Editing a nanobody against a Bacteroidota RNA-binding protein

A tyrosine on one of the target's helices offers a binder both a flat ring to lean on and a hydroxyl for hydrogen bonding. It belongs to a mostly helical site, with greasy and charged side chains intermixed, on an RNA-binding protein from Bacteroidota. The structures and effects described here come from a computer model, and real binding may differ.

Target sequence: MDNRGNNQTTLKEALKAMLEHYKLKGKLNQSRIRHQWEEMMGPSIANYTRDIKLYQGKLFIIIDSAPLRQELSYGKEKIKRLLNEQLGEEAIQEVIIR

Starting nanobody: EVQLAESGGGLVEPGGSLRLSCAASGRVRIILDAGWGRQAPGKQRELVATINIDGIANYVDSVKGRFTISRDNAKNTVYLQMNSLKPEDTAVYYCNANAYLESLPTEHSWGQGTQVTVSS

In silico complex, binder last:
């Protein structure tokens, strides 16, 4: 009888641990992308980059220059491919230049 | 590889004007930051003017009010309008630019230079 209650508690604990793992992985991937962005694009573009956020497979790159924003938008598929390659996984499904 | 081509140099009398151009080629999406340096014979290259991607310019004191840097993003070209030229402005003028390339990442380059001679 206690084993069934313990099994339900253990499943709840396992689900919580799995959710906490995915939350941590998302934060780590965001941090890795921020580092890789400067290395990939160079310090000039990094200086125009206000913020980078990864949320549910969408990578938001906030650019503090209208002409640069437009040119990066034309290259966003290549940016996605290169960043995912560096991560070793398809963490990014869409790049959004704002 | 980004390639910068300067033009517009020449011989001019004191008080005259010249307009230098610097065209970027080599699969350049856009010039990020750019500038002009100059080197007189026997001297070190010195910065003259800079312009960022948003068109904000900076100048060394010796050329303020006489020189104007500008850019045309559609042509990937940077200009230096030089007015009220003095003999001390005589130098080889070099364009430099940091460019965002189709091939990623960015690349910084200097041009071959264009001679400006101001003589009485």
């Amino acid at each position: 009888m206690d084993n069934r209650g313990n099994n339900q508690t253990t499943l709840k604990e396992a689900l919580k641990a799995m959710l906490e793992h995915y939350k941590l992985k998302g934060k780590l991937n965001q941090s890795r992308i921020r580092h890789q962005w400067e290395e990939m694009m160079g310090p000039s573009i990094a200086n125009y980059t206000r913020d980078i956020k990864l949320y549910q497979g969408k990578l938001f790159i906030i650019i503090d220059s209208a002409p640069l924003r437009q040119e990066l938008s034309y290259g966003k598929e290549k940016i996605k491919r290169l960043l995912n390659e560096q991560l070793g996984e398809e963490a990014i499904q869409e790049v959004i230049i704002r | 590889e980004v390639q910068l081509a300067e033009s517009g140099g020449g011989l001019v009398e004191p008080g005259g004007s010249l307009r230098l151009s610097c065209a970027a080629s080599g699969r350049v999406r856009i010039i990020l930051d750019a500038g002009w340096g100059r080197q007189a014979p026997g001297k070190q290259r010195e910065l003259v003017a800079t312009i960022n991607i948003d068109g904000i310019a900076n100048y060394v004191d010796s050329v303020k009010g006489r020189f104007t840097i500008s850019r045309d993003n559609a042509k990937n070209t940077v200009y230096l309008q030089m007015n009220s030229l003095k003999p001390e402005d005589t130098a080889v003028y070099y364009c430099n630019a940091n460019a965002y390339l189709e091939s990623l990442p960015t690349e910084h380059s200097w041009g071959q230079g264009t001679q400006v001679t101001v003589s009485s």

Residues are numbered sequentially along each chain, without an antibody numbering scheme. The nanobody uses all three of its binding loops, CDR1, CDR2 and CDR3. Each mutant is built on the best design so far and compared with it, beginning with the starting sequence.

The first mutant, D33H+I53F, ranks far worse. In the starting nanobody, Asp33 in CDR1 hydrogen bonds to the target's Tyr48, while Ile53 in CDR2 rests against the target's Tyr48, Pro67 and Leu68. With rings at both positions, the model finds no reliable binding arrangement. Crowding around the tyrosine is plausible, though either edit could be responsible.

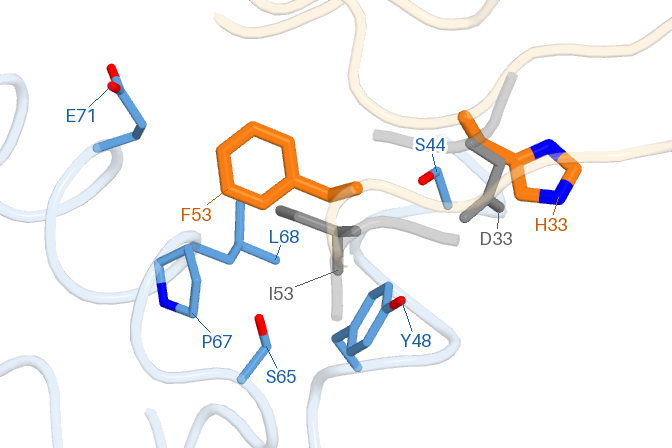
D33H+I53F near the target's Tyr48, Pro67 and Leu68, with old side chains gray, new ones orange and target residues blue. In every panel, a dashed line is a polar contact in that particular model; the text follows the consensus of the predictions, so the two can differ.

R29E+I30F, both in CDR1, is predicted to be very harmful. Glu29 gains a salt bridge to the target's Lys78, and Phe30 touches the target's Leu68 as well as Glu71, which Ile30 already reached. However, the binder's Asp33 loses its hydrogen bond to Tyr48, and its Tyr100 comes away from Glu71 and Leu72. The local gains seem to cost more valuable contacts elsewhere.

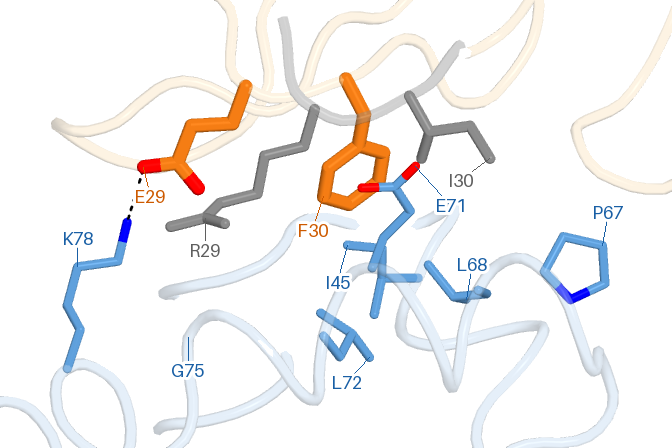
R29E+I30F beside the target's Leu68, Glu71 and Lys78.

With L32D+N98Q, the nanobody is expected to be a much weaker binder. Leu32 in CDR1 had lain against the target's Ile45, and Asn98 in CDR3 had hydrogen bonded to its Ser44. The mutant cannot be placed with confidence. Burying a charge against isoleucine is probably costly, and the longer glutamine may also fit poorly.

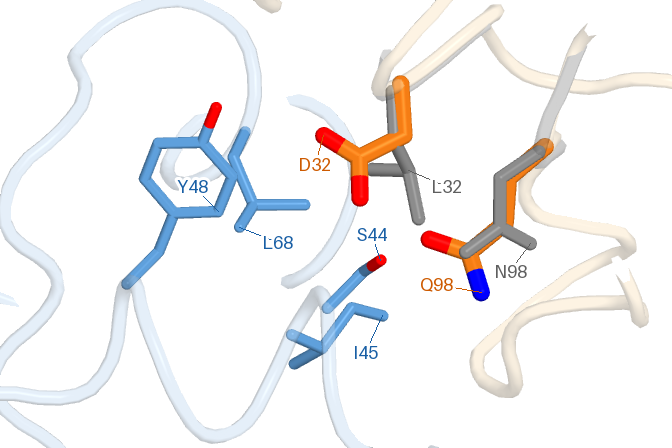
L32D+N98Q laid onto the earlier design's pose, near the target's Ser44 and Ile45.

Y100W+L104D, in CDR3, ranks far lower. The binder's Tyr100 normally covers the target's Met41, Ile45, Leu72 and Glu71, and its Leu104 lies on Met41 and Lys78. No dependable complex emerges. Tryptophan may be too bulky for this largely nonpolar patch, and aspartate gives up most of leucine's greasy surface.

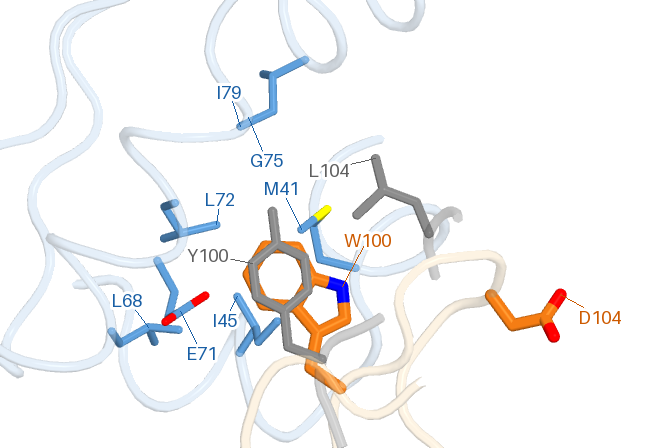
Y100W+L104D among the target's Met41, Ile45, Glu71 and Leu72.

I53V+N98A is predicted to bind more tightly. Val53 keeps the backbone hydrogen bond and packing with the target's Tyr48 but releases Pro67 and Leu68, while Ala98 gives up the hydrogen bond to the target's Ser44. Elsewhere, the binder's Leu32 reaches Leu68 and its Thr106 gains a backbone-to-backbone hydrogen bond with Met41, although its Leu104 leaves Lys78. Smaller side chains may let the loops settle more comfortably. This becomes the best design so far.

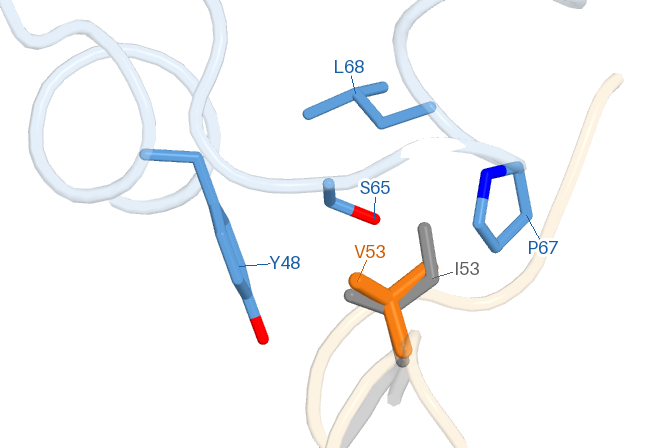
I53V next to the target's Tyr48, Pro67 and Leu68.

S103E+P105R, in CDR3, ranks higher. Ser103 had no lasting contact, whereas Glu103 forms a salt bridge with the target's Lys78. Pro105 only grazed the target around Met40, and Arg105 finds no steady partner. The binder's Leu104 now packs against Lys78 and Ile79, while its Thr106 loses the recently gained backbone bond. Charge pairing is a plausible explanation, but removing proline may also relax the loop. Both edits are carried forward.

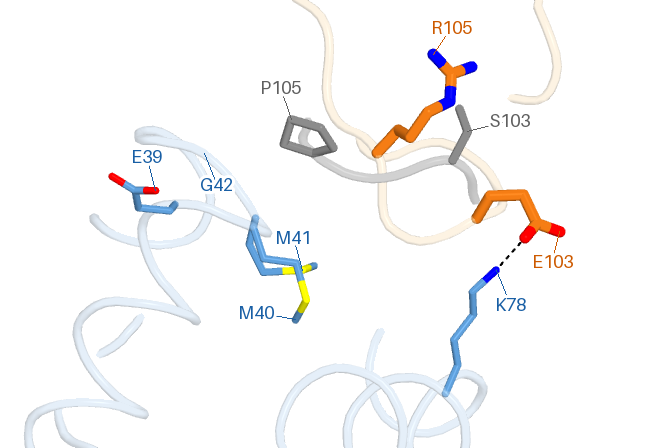
S103E+P105R with the target's Met40, Met41 and Lys78.

Next, Y100F+E103S ranks worse. Phe100 keeps the tyrosine's packing partners and adds the target's Leu68, but Ser103 cannot sustain the salt bridge to its Lys78, and the binder's Thr106 slips off Ile45. The result fits a useful role for Glu103, although the missing tyrosine hydroxyl could matter too.

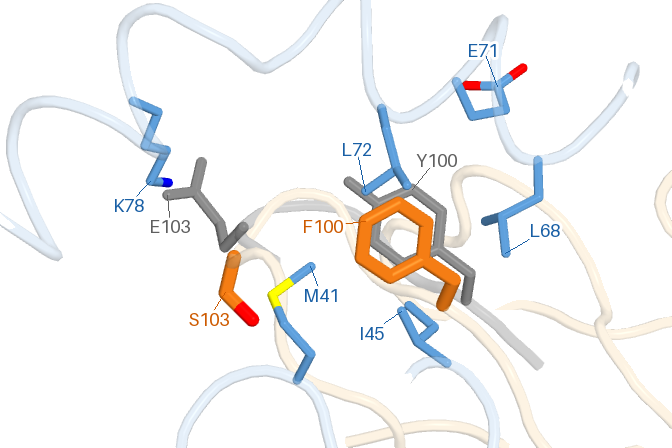
Y100F+E103S with the target's Met41, Ile45, Leu68, Leu72 and Lys78.

R29G+V53A is expected to be a far weaker binder. In the best design so far, Arg29 forms a salt bridge with the target's Glu71, which glycine cannot replace. Ala53 retains valine's contacts with the target's Tyr48, while the binder's Thr106 loses touch with Ile45. The missing charge pair is the most visible explanation, though glycine may also loosen CDR1 and alanine fills less space.

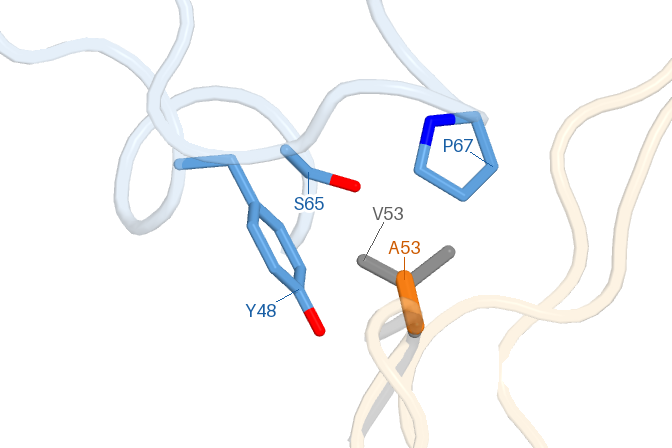
V53A beside the target's Tyr48, Ser65 and Pro67.

The mutant L32P+Y100R ranks much lower. The binder's Leu32 and Tyr100 had both pressed on the target's Ile45, and between them covered Met41, Leu68 and Leu72. Without them, the model settles on no trustworthy pose. Proline constrains the backbone and arginine brings charge to a greasy surface, so either could be disruptive.

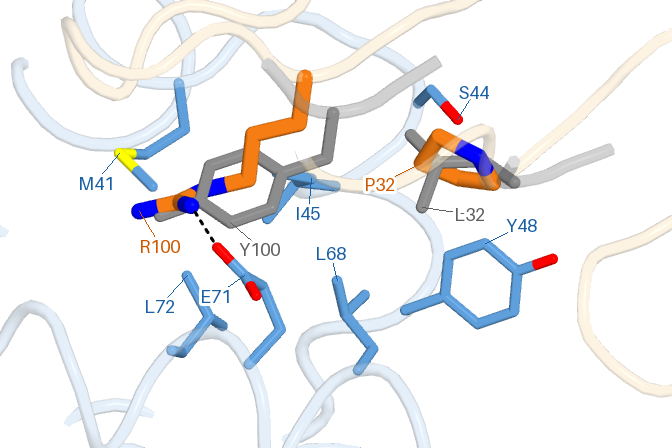
L32P+Y100R around the target's Met41, Ile45, Leu68 and Leu72.

R29N+L32K is predicted to bind much more weakly. Asparagine removes the positive charge that paired with the target's Glu71, and lysine puts a charge where leucine met its Ile45 and Leu68. The placement of the nanobody becomes uncertain. The loop's net charge is unchanged, which suggests that the location of a charge matters more here than the total.

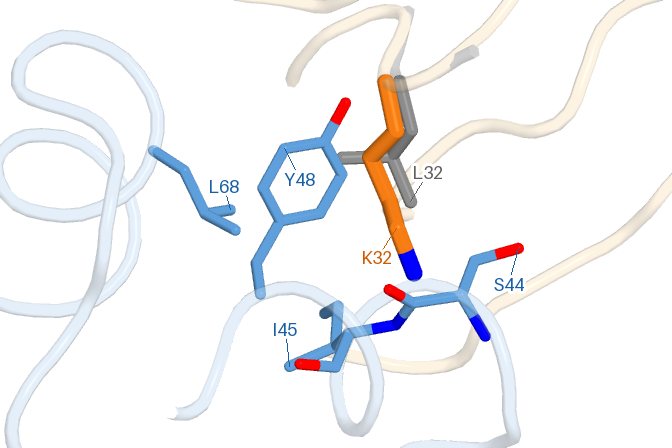
L32K laid onto the earlier design's pose, near the target's Ile45 and Leu68.

For L32I+D33R, the ranking is far worse. Isoleucine preserves the greasiness that Leu32 offered the target's Ile45 and Leu68, but branches closer to the backbone. Arginine replaces the short, acidic partner of the target's Tyr48 with a long, basic one. No convincing complex is found, and the drastic edit at 33 makes it impossible to judge the mild one at 32.

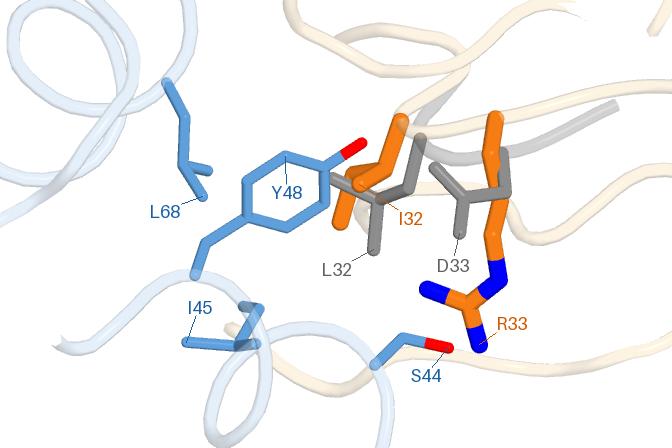
L32I+D33R laid onto the earlier design's pose, by the target's Ile45, Tyr48 and Leu68.

D33E+Y100M is predicted to be harmful. Glu33 hydrogen bonds to the target's Ser44 and Tyr48 but no longer packs on the tyrosine, and Met100 trades the target's Met41 for Leu68. The binder's Val53 loses its backbone bond to Tyr48, and its Thr106 leaves Ile45. Its Glu102 gains a backbone bond to the target's Lys78, but its Arg29 comes close to that lysine's like charge. The new hydrogen bonds apparently do not pay for the rearrangement.

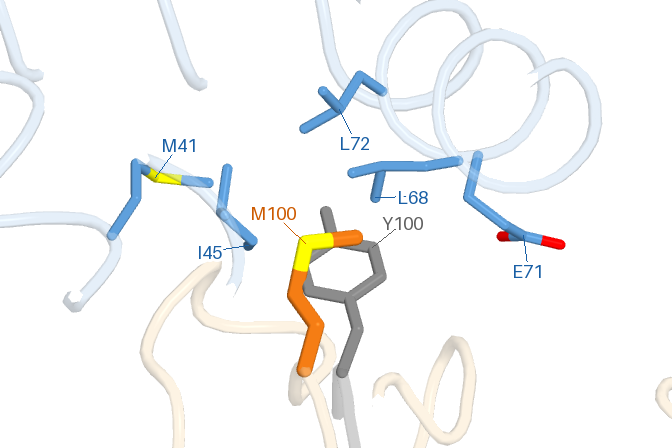
Y100M among the target's Met41, Ile45, Leu68, Glu71 and Leu72.

A98G+L104E, in CDR3, is expected to be a stronger binder. Ala98 only brushed the target's Ser44, so glycine sacrifices little contact. Glu104 leaves the target's Met41, keeps Lys78 and Ile79, and adds Gly75 and Leu82, while the binder's Thr106 now packs on Met41. Glutamate's methylene groups can lie along a helix, and its charge may suit the nearby lysine, though no salt bridge is seen from this position. Glycine may help the loop adjust. The pair joins the best design so far.

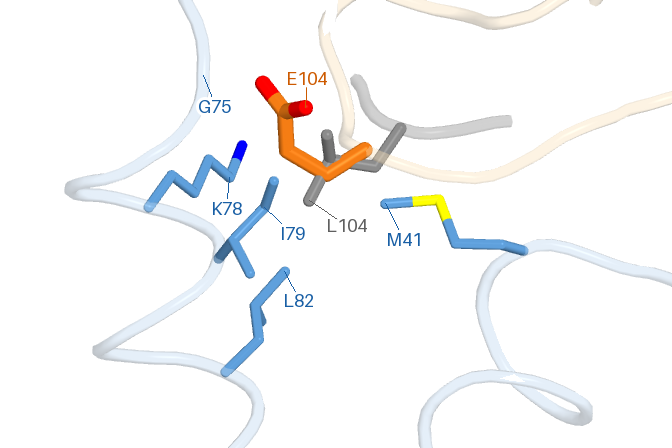
L104E alongside the target's Gly75, Lys78, Ile79 and Leu82.

Y100L+H108Y, also in CDR3, ranks far lower. Leu100 holds the target's Ile45 and Leu72 but misses Met41 and Glu71. His108 had hydrogen bonded to the target's Ser44, and Tyr108 bonds to that residue's backbone. The binder's Arg29, Ile30 and Glu104 lose their packing on Tyr74, Pro67 and Leu82, respectively. Leucine may be too small to span the patch, or the larger ring at 108 may shift the nanobody.

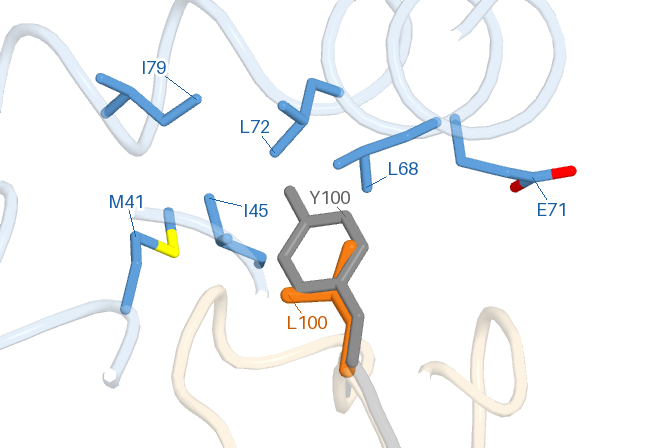
Y100L with the target's Met41, Ile45, Glu71 and Leu72.

The model predicts V53Y+H108R to be strongly harmful. Val53 had fitted against the target's Tyr48, and His108 had bonded to its Ser44. With both enlarged, there is no credible docking arrangement. This echoes the mutant containing Phe53 and hints at limited room beside Tyr48, though each ring came with a second edit.

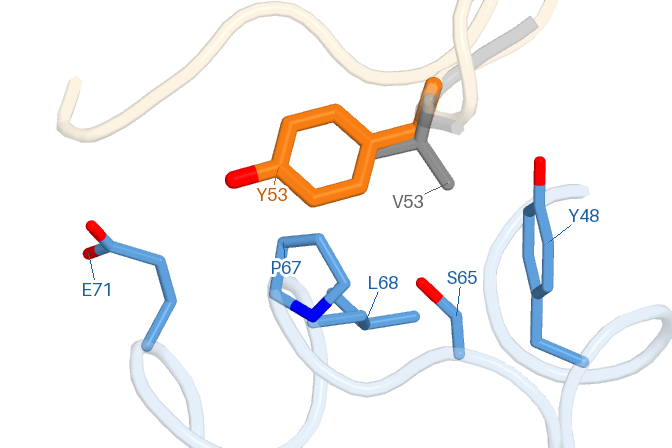
V53Y near the target's Tyr48, Ser65, Pro67 and Leu68.

V53Q+Y100L ranks much worse. Glutamine puts a longer, polar side chain against the target's Tyr48, and leucine removes the ring that covered its Met41, Ile45, Glu71 and Leu72. The model cannot position this nanobody reliably. Leu100 still allowed a defined complex when paired with Tyr108, so Gln53 probably adds to the damage.

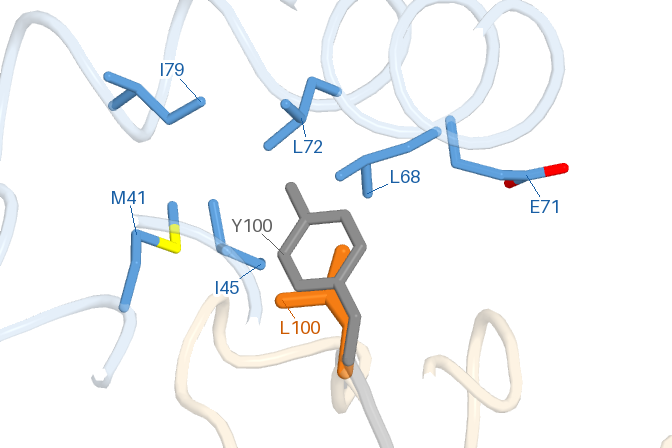
Y100L laid onto the earlier design's pose, among the target's Met41, Ile45 and Leu72.

N52Q+R105E is predicted to bind far more weakly. Position 52 in CDR2 only skims the target's Tyr48, and position 105 in CDR3 only skims the area around its Met40, before and after the edits. Yet the binder's Asp54 loses both its hydrogen bond and its packing with the target's Ser65. Gln52 may displace CDR2, and Glu105 makes an acidic stretch more acidic still, but the contacts do not fully explain so large a drop.

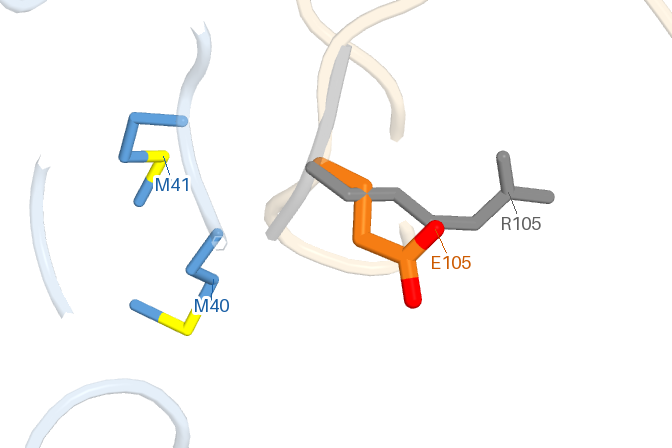
R105E near the target's Met40 and Met41.

The best design overall carries I53V+N98G+S103E+L104E+P105R. It ranks far better than the start, and its predicted interface is confident.

Final nanobody: EVQLAESGGGLVEPGGSLRLSCAASGRVRIILDAGWGRQAPGKQRELVATINVDGIANYVDSVKGRFTISRDNAKNTVYLQMNSLKPEDTAVYYCNAGAYLEEERTEHSWGQGTQVTVSS

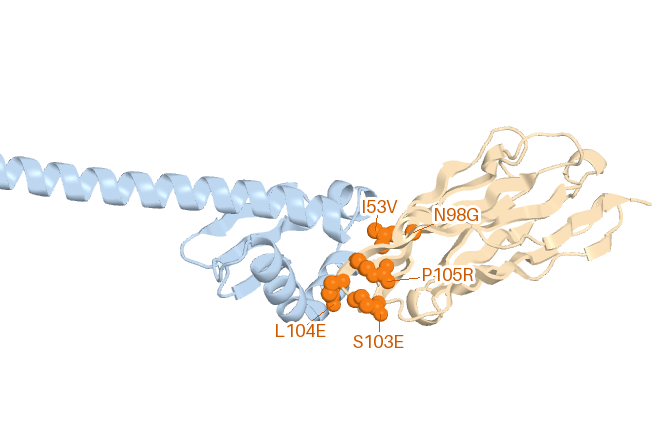
The whole final complex, with the target pale blue, the binder pale orange and side chains that differ from the start as orange spheres.

The predictions favor a binder that covers the target's nonpolar patch around Met41, Ile45 and Leu72 with an aromatic Tyr100, supported by Leu32 and Thr106. Around the target's Tyr48, they favor a short hydrogen-bonding Asp33 and a compact Val53, with the binder's Asp54 bonding to nearby Ser65. The binder's Arg29 and Ile30 lie against the target's Glu71, and its His108 bonds to Ser44. Position 98 can be very small. Near the target's Lys78, glutamates at binder positions 103 and 104 are favored, although the final model shows steady contact only from Glu104, through packing.

The predictions argue against charge or proline at binder position 32, bulky or polar side chains at 53, and replacing Arg29, Asp33 or Tyr100. Because every edit came with a partner, these are patterns across mutants, and the share of each residue remains uncertain. A new salt bridge or hydrogen bond appears most promising when the contacts around the target's Tyr48 and Ile45 stay intact.